Client: A tryptophan flanked by two lysines sits in a loop of my target, an ASCH domain-containing protein from Acidithiobacillus. What suits a site like that?

The target is: MPNSQKLLTQKRKEHPILFNSEMINAILSGRKTVTRRIAKGDLLKSPAGKPGDVLWVRETWMDLANTGIYDADGKPQRYAYGANCLPGSASDEARKDFGLKWKPSIHMPRDVCRLLLEVTDVRLERLQDISPEEARAEGCPTASLKDPVGWYRSLWQSIHGQASWDVDLNVWVIHFEVLR

My starting minibinder, 74 residues long, is: MFDIDKIDIKDEAKKNQVEQLVESGEFTDEELEKIEELLKKLKDDEKIEDFIELLQFFKQTGDKDYALEFVEKN

Backbone model:
């Protein structure tokens, strides 16, 4: 089919997306497969585009070029990511020993990105319509599984303010799968 | 002293978030004056969100230089 061959040769649209380190670790562990983003006013477009589009994840990062720092496998390590910087790790020691600074996620260029997500579904919903299953898929830690919606409410309030939950805003609900 | 009530941010959640992040940060009086001047004129939601991310980065790492650089450039 001509359309099938054309699809195989076309680039997917890419959109940047920001996650904090806790959410990145939830994605990497497989706990997080959905994210919610506030829908502005009368917006007709989601910030993640549509199913089939790609999200490239921006995160706190560090450039280790020319430091001579090696990963656990003995290979030169070019970048460190805040989500993986455990106390005493090579990247933690490099930061302290070499006076290196973390760089913010909004400054991370595309070629530093290590985590790509494929958008599988996009819906517009009310914030408080989240189900326990969906709250678990937002990255609920094991310790909070008895009340995943309560955990998600606390997370939402920590990001958007204490009053933000009760407003019950419209949100884009973006489902995704890890590509790499 | 930083006065969030004089800042023209229409989204109340973002306004409160900016206030809490700025007040919890250890900015000097001169830095606070520059931040207030920026927020009086900054209307672009995307830039406000970027500034919030840099304030959160400051809270996470202790490094306020990127937030202050943003203020100077905008």
């Amino acid at each position: 089919m001509p359309n099938s061959q054309k699809l195989l040769t076309q680039k997917r649209k890419e959109h940047p997306i920001l996650f904090n380190s806790e959410m990145i670790n939830a994605i990497l562990s497989g706990r997080k497969t959905v994210t919610r983003r506030i829908a502005k006013g009368d917006l007709l477009k989601s910030p993640a585009g549509k199913p089939g589009d790609v999200l490239w994840v921006r995160e706190t990062w560090m450039d280790l070029a020319n430091t001579g720092i090696y990963d656990a496998d003995g290979k030169p390590q070019r970048y460190a990511y805040g989500a993986n910087c455990l106390p005493g790790s090579a990247s933690d020691e490099a930061r302290k020993d070499f006076g290196l600074k973390w760089k913010p996620s909004i400054h991370m260029p595309r070629d530093v990105c290590r985590l790509l997500l494929e958008v599988t579904d996009v819906r517009l919903e009310r914030l408080q319509d989240i189900s326990p299953e969906e709250a678990r898929a937002e990255g609920c830690p094991t310790a909070s599984l008895k009340d995943p919606v309560g955990w998600y409410r606390s997370l939402w309030q920590s990001i958007h303010g204490q009053a933000s939950w009760d407003v019950d805003l419209n949100v884009w609900v973006i489902h995704f799968e890890v590509l790499r | 002293m930083f006065d969030i009530d004089k800042i023209d941010i229409k989204d109340e959640a973002k306004k409160n978030q900016v206030e809490q992040l700025v007040e919890s940060g250890e900015f000097t009086d001169e830095e606070l004056e520059k931040i207030e001047e920026l927020l009086k004129k900054l209307k672009d939601d995307e830039k406000i969100e970027d500034f919030i991310e840099l304030l959160q980065f400051f809270k996470q790492t202790g490094d306020k230089d990127y937030a202050l650089e943003f203020v100077e450039k905008n």

Consultant: That tryptophan is W102. On binder helix 3, F57 lies against it and target K103 and P104, while binder D50, E53 and L54 gather around target I106. Binder D63 and D65 pair with target K101, and Q17 on binder helix 1 reaches target I159. Every structure and binding effect here is computed by a predictive model, not measured. Each step mutates the working design, the best binder so far, and is compared with it.

Client: With D50Y+Q60P, is the binder predicted to become less sticky?

Consultant: Yes, far less. Binder D50 normally rests on target I106, and binder Q60 grazes target S21 and T60. The variant cannot be placed reliably, so its contacts are unknown. Proline may disrupt helix 3, but its effect is not separable from the tyrosine's.

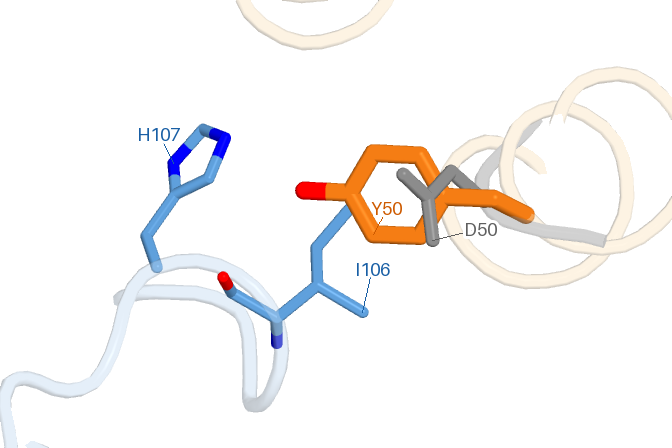
D50Y overlaid on the earlier pose near target I106 and H107, with the old side chain gray, the new one orange and target residues blue. Dashes in these pictures mark polar contacts in a single prediction; the text goes by what most predictions agree on, which may be fewer bonds.

Client: Say whether K14D+N16I raises predicted binding.

Consultant: It does, and both mutations enter the working design. Neither helix 1 position has a steady contact beforehand. Now D14 forms a salt bridge with target K40, and I16 lies against target G161, A163 and S164. Binder D11 and Q20 gain contacts too. Complementary charge and a buried hydrophobic side chain plausibly both help.

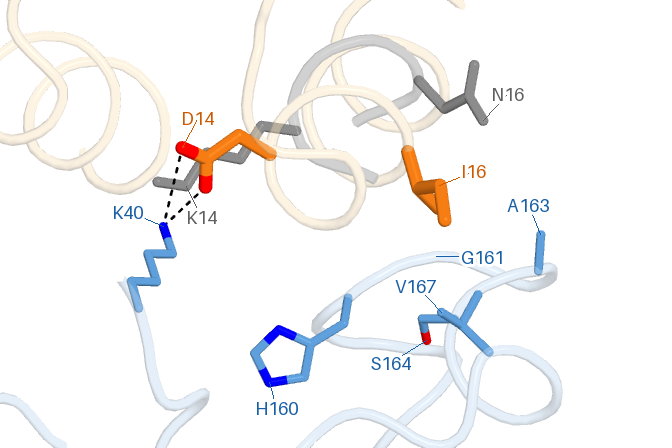
K14D+N16I with target K40, G161, A163 and S164.

Client: Is the modelled interaction likely to be reinforced by D14E+E49H?

Consultant: No, likely badly undermined. E14 keeps the salt bridge to target K40, but H49 loses the one E49 makes, and binder I16 and Q20 lose packing. The lysine may prefer both acidic partners, or the longer glutamate may displace helix 1.

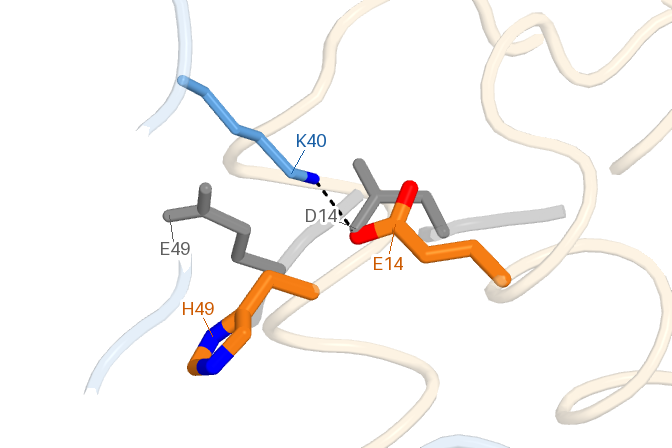
D14E+E49H around target K40.

Client: Is A13Y+K59E tolerated without loss of predicted affinity?

Consultant: No, much is lost. Binder A13 only brushes the target, whereas Y13 packs against target S164, V167 and L169. Meanwhile, E59 loses the hydrogen bond from K59 to the backbone of target S158. That loss may outweigh the new packing, or the ring may itself fit poorly.

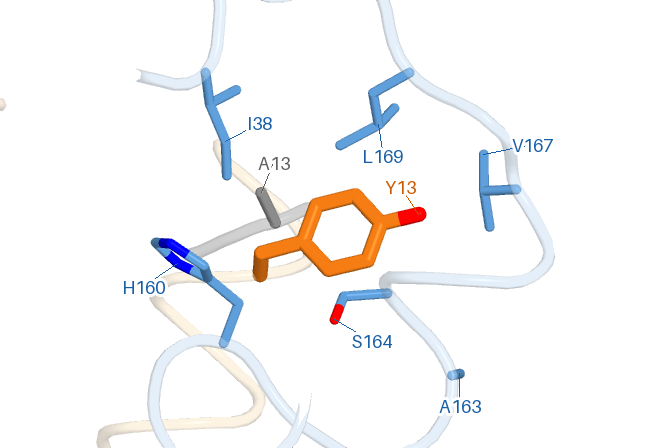
A13Y among target I38, S164, V167 and L169.

Client: Is computed binding better after A13G+D63G, or not?

Consultant: It's far worse, with no dependable placement. The mutations remove a methyl near target I38 and an acid that pairs with target K101. Glycine's flexibility could also loosen helix 1 or the binder loop.

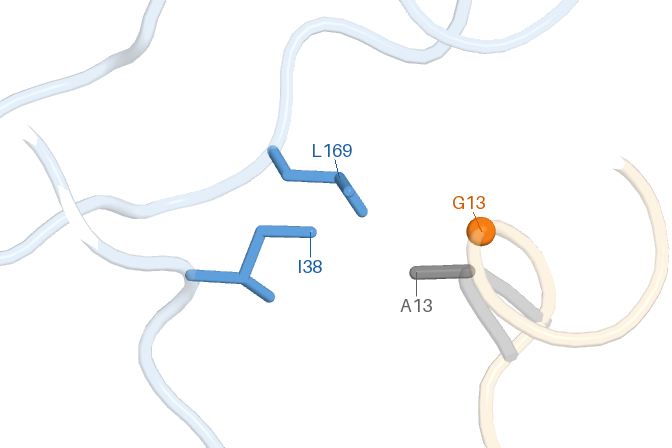
A13G overlaid on the earlier pose near target I38 and L169.

Client: Should I expect D14K+D65L to make the binder less sticky?

Consultant: Yes, the predicted drop is large. Binder D14 and D65 pair with target K40 and K101, respectively, and neither replacement can form those salt bridges. Poorer charge matching is a reasonable guess, though the variant's pose is too uncertain to inspect.

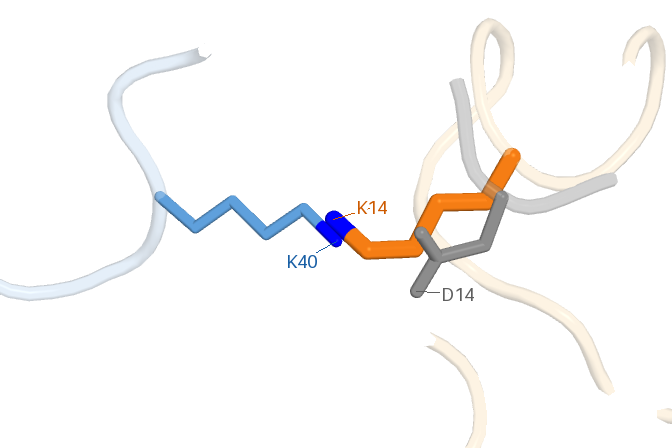
D14K overlaid on the earlier pose beside target K40.

Client: Say whether E12S+L54M raises modelled binding.

Consultant: It doesn't; it lowers it. S12 gives up a faint contact with target V167. M54 keeps leucine's partners, target P104 and I106, and adds H107. These contacts do not readily explain the decline.

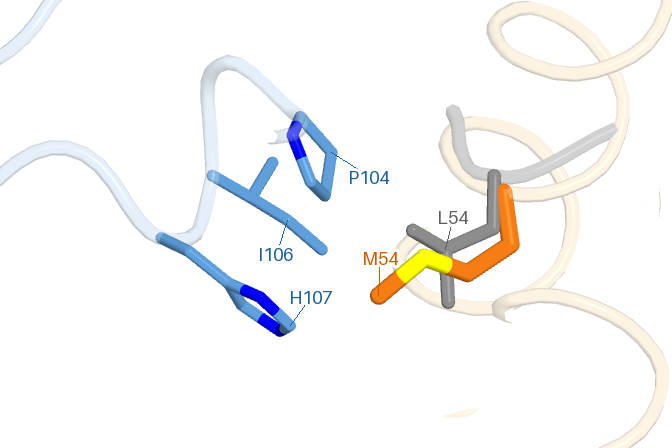
L54M against target P104, I106 and H107.

Client: Is Q17H+D63E likely to reinforce the interaction?

Consultant: No, it is predicted to weaken it greatly. H17 retains the hydrogen bond to target I159's backbone and the packing against H160, and E63 still pairs with target K101. However, binder I16 loses target G161, A163 and S164, suggesting an indirect cost along helix 1.

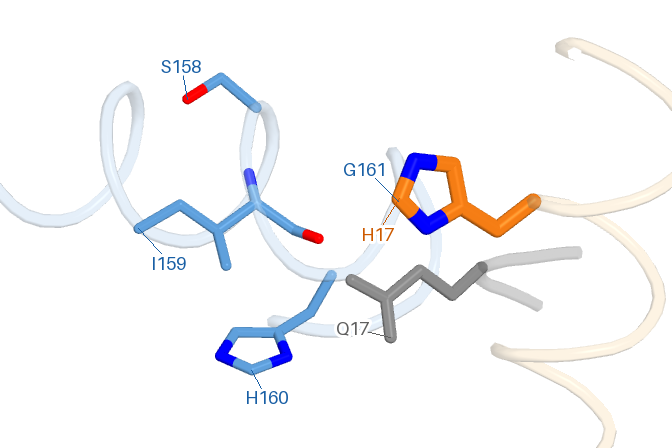
Q17H beside target I159 and H160.

Client: Is E53K+F57Y tolerated without loss of computed affinity?

Consultant: No, it falls sharply. K53 touches target L18 and I106 as glutamate does. Y57 keeps target K103 and P104 but trades packing against W102 for a hydrogen bond to its backbone. Binder I16 again loses its packing. Either mutation could be responsible.

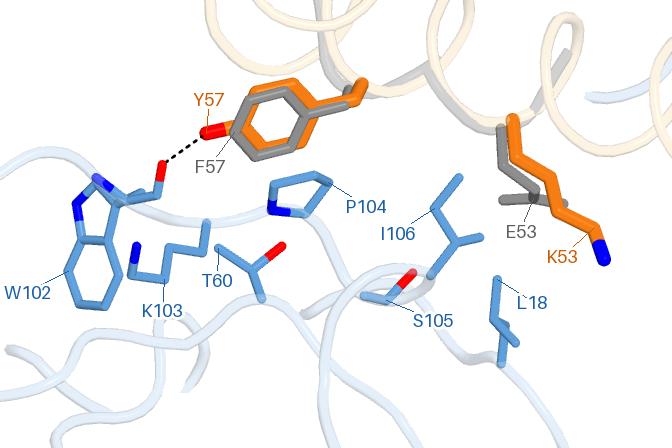
E53K+F57Y with target L18, W102, K103, P104 and I106.

Client: Is predicted binding better after Q60S+Y66S, or not?

Consultant: It's much worse. S60 loses only a glancing contact with target N20. On helix 4, Y66 covers target P104 and H107, whereas serine scarcely reaches P104. The missing ring seems the likelier cause, although it is not isolated.

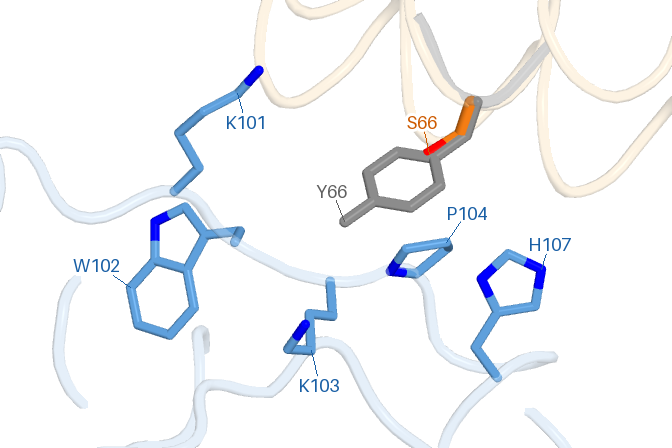
Y66S near target P104 and H107.

Client: With D50E+D65N, does the modelled binder become less sticky?

Consultant: No, about equally sticky, so the working design stays. E50 keeps target I106 and adds a hydrogen bond to H107, while binder positions 63 and 65 both lose their salt bridges to target K101. Gain and loss may cancel, or neither may matter much.

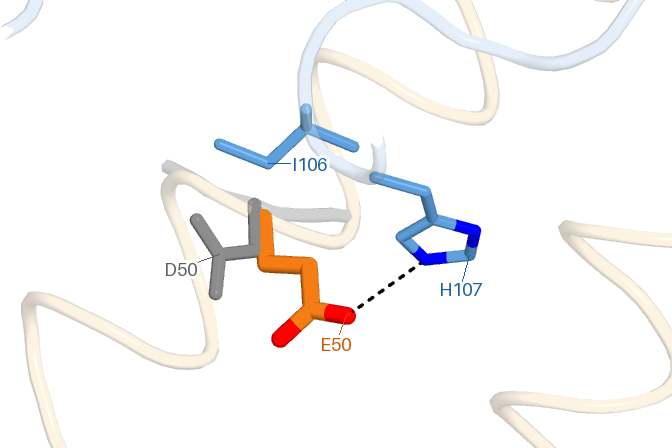
D50E beside target I106 and H107.

Client: Say whether E12V+E49Y raises expected binding.

Consultant: It doesn't; it lowers it steeply. Position 12 stays marginal, and Y49 merely skims target K40 where E49 forms a salt bridge. The binder shifts and makes some new contacts, but its D11 and D14 also lose K40. This suggests the acidic cluster helps position the binder.

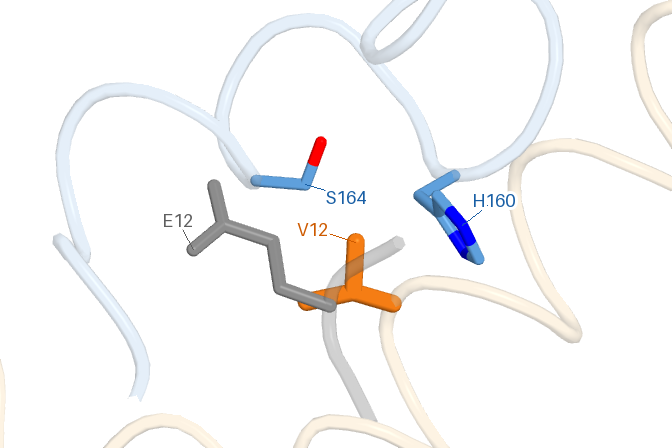
E12V near target H160 and S164, with the old binder overlaid on the new pose.

Client: Is the predicted interaction reinforced by E12S+Q56H?

Consultant: No, likely left as is, and neither mutation is kept. S12 again loses its light touch on target V167. H56 preserves glutamine's backbone hydrogen bond to target I159 and adds packing there, while binder Q17 loses its bond to that residue. Since E12S is tolerated here, L54M becomes the stronger suspect in the earlier pair.

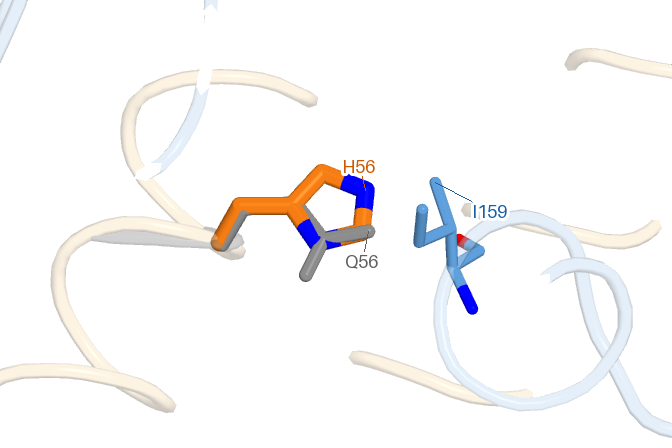
Q56H beside target I159.

Client: Is F57Y+D63E tolerated without loss of modelled affinity?

Consultant: No, the loss is large. Y57 again swaps packing against target W102 for a backbone hydrogen bond, E63 hardly reaches its former salt-bridge partner, target K101, and binder I16 loses its packing. Both mutations also appear in earlier poor pairs, but neither is seen alone.

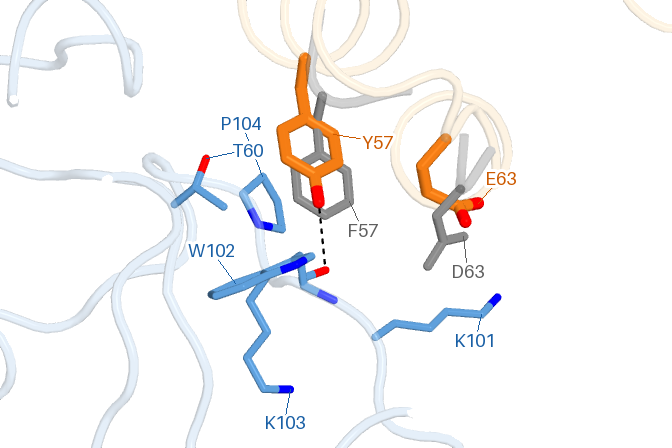
F57Y+D63E with target K101, W102, K103 and P104.

Client: Is computed binding better after Q56V+F57S, or not?

Consultant: It's far worse. V56 loses the hydrogen bond to target I159, and S57 keeps only target P104 of the ring's partners. Binder I16 and D50 lose packing too, although binder Q60 gains a bond to target S105. The smaller side chains probably leave helix 3 poorly seated.

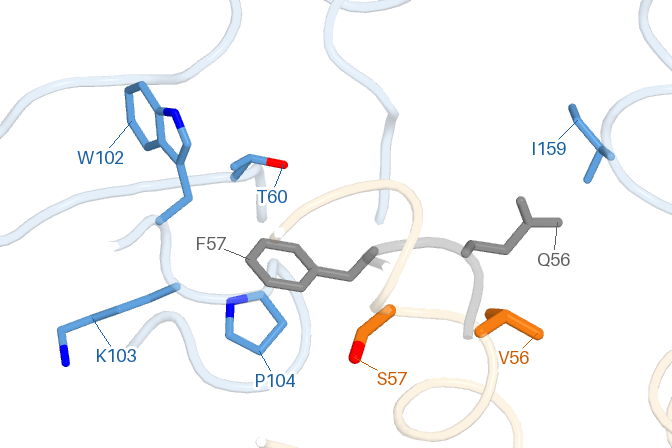
Q56V+F57S with target W102, K103, P104 and I159.

Client: With Q20H+Q60E, is the binder predicted to become less sticky?

Consultant: No, stickier, and both mutations join the working design. Binder Q20 touches target G161 and bonds to the backbone of Q162; H20 bonds instead to the backbone of target S158 and lies against H160 and G161. Position 60 goes from grazing target N20 to hydrogen bonding with target S21 and T60, whose hydroxyls should suit a carboxylate. Binder T61 also gains packing against target W102. Either mutation, or both, may supply the benefit.

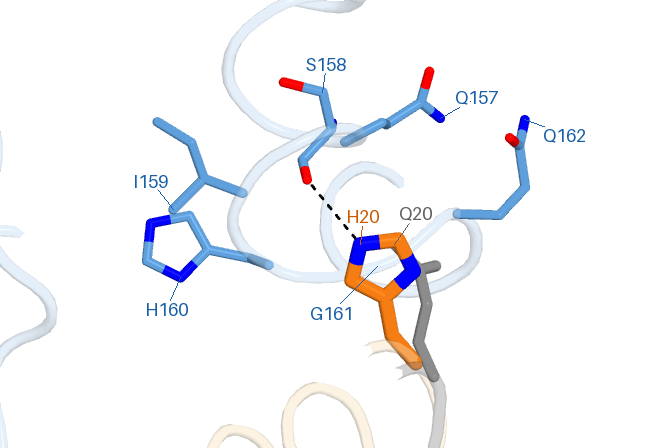
Q20H beside target S158, H160, G161 and Q162.

Client: Say whether F57H+F58Y raises predicted binding.

Consultant: It doesn't; binding is about flat, and the working design stays. Position 58 has no steady contact either way. H57 bonds to the backbone of target W102, as tyrosine does, yet keeps phenylalanine's packing against W102, K103 and P104. Preserving that packing may be why the smaller ring is tolerated.

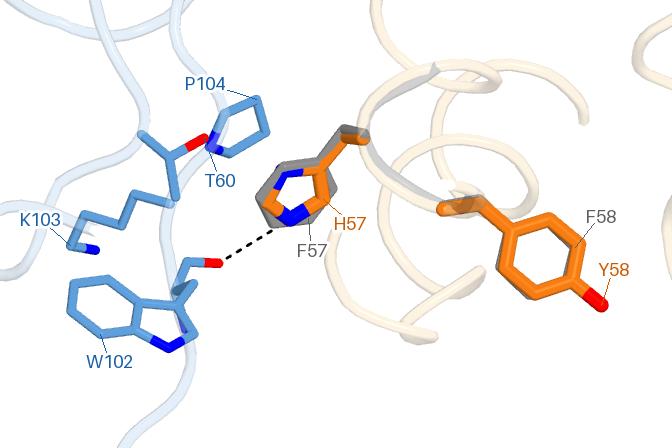
F57H+F58Y with target W102, K103 and P104.

Client: Is the modelled interaction likely to be reinforced by D14K+H20Q?

Consultant: No, likely undermined. K14 loses the salt bridge to target K40, and binder D11 loses that lysine too. Q20 only skims target S158, G161 and their neighbors, without histidine's bond and packing, though binder Q17 gains packing against target I159. These reversions support keeping D14 and H20 without separating their contributions.

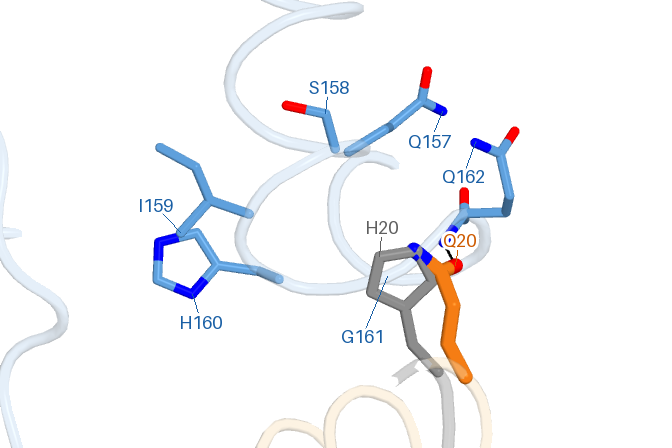
H20Q beside target Q157 through Q162.

Client: Which design comes out best overall?

Consultant: The one carrying K14D+N16I+Q20H+Q60E. It is predicted to bind far better than the start, with a confidently modelled interface.

Its sequence is: MFDIDKIDIKDEADKIQVEHLVESGEFTDEELEKIEELLKKLKDDEKIEDFIELLQFFKETGDKDYALEFVEKN

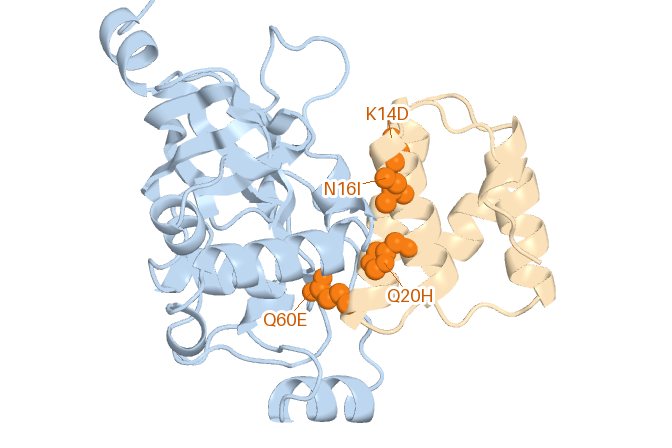
The final complex, with the target pale blue, the binder pale orange and side chains that differ from the start as orange spheres.

Client: So what does this target want from a binder?

Consultant: The predictions favor close packing along target W102 to H107: phenylalanine or histidine at binder position 57, leucine at 54 and tyrosine at 66, with D50 and E53 against target I106. On helix 1, they favor hydrophobic I16 against target A163 and S164, and a small A13 beside target I38. Polar side chains read the target's backbone, with binder Q17 bonding to target I159, and binder H20 and K59 to target S158.

They also favor acids at binder positions 14 and 49 for target K40, and at 60 for target S21 and T60. Binder D63 and D65 pair with target K101, although those bridges appear dispensable in the variant carrying D50E.

They argue against removing the acids around target K40, shrinking the interface rings to serine, placing tyrosine at 57, or putting proline or glycine into the contacting helices. Even conservative swaps fare poorly when binder I16 loses its packing. Because the mutations all come in pairs, each single-position preference remains an inference.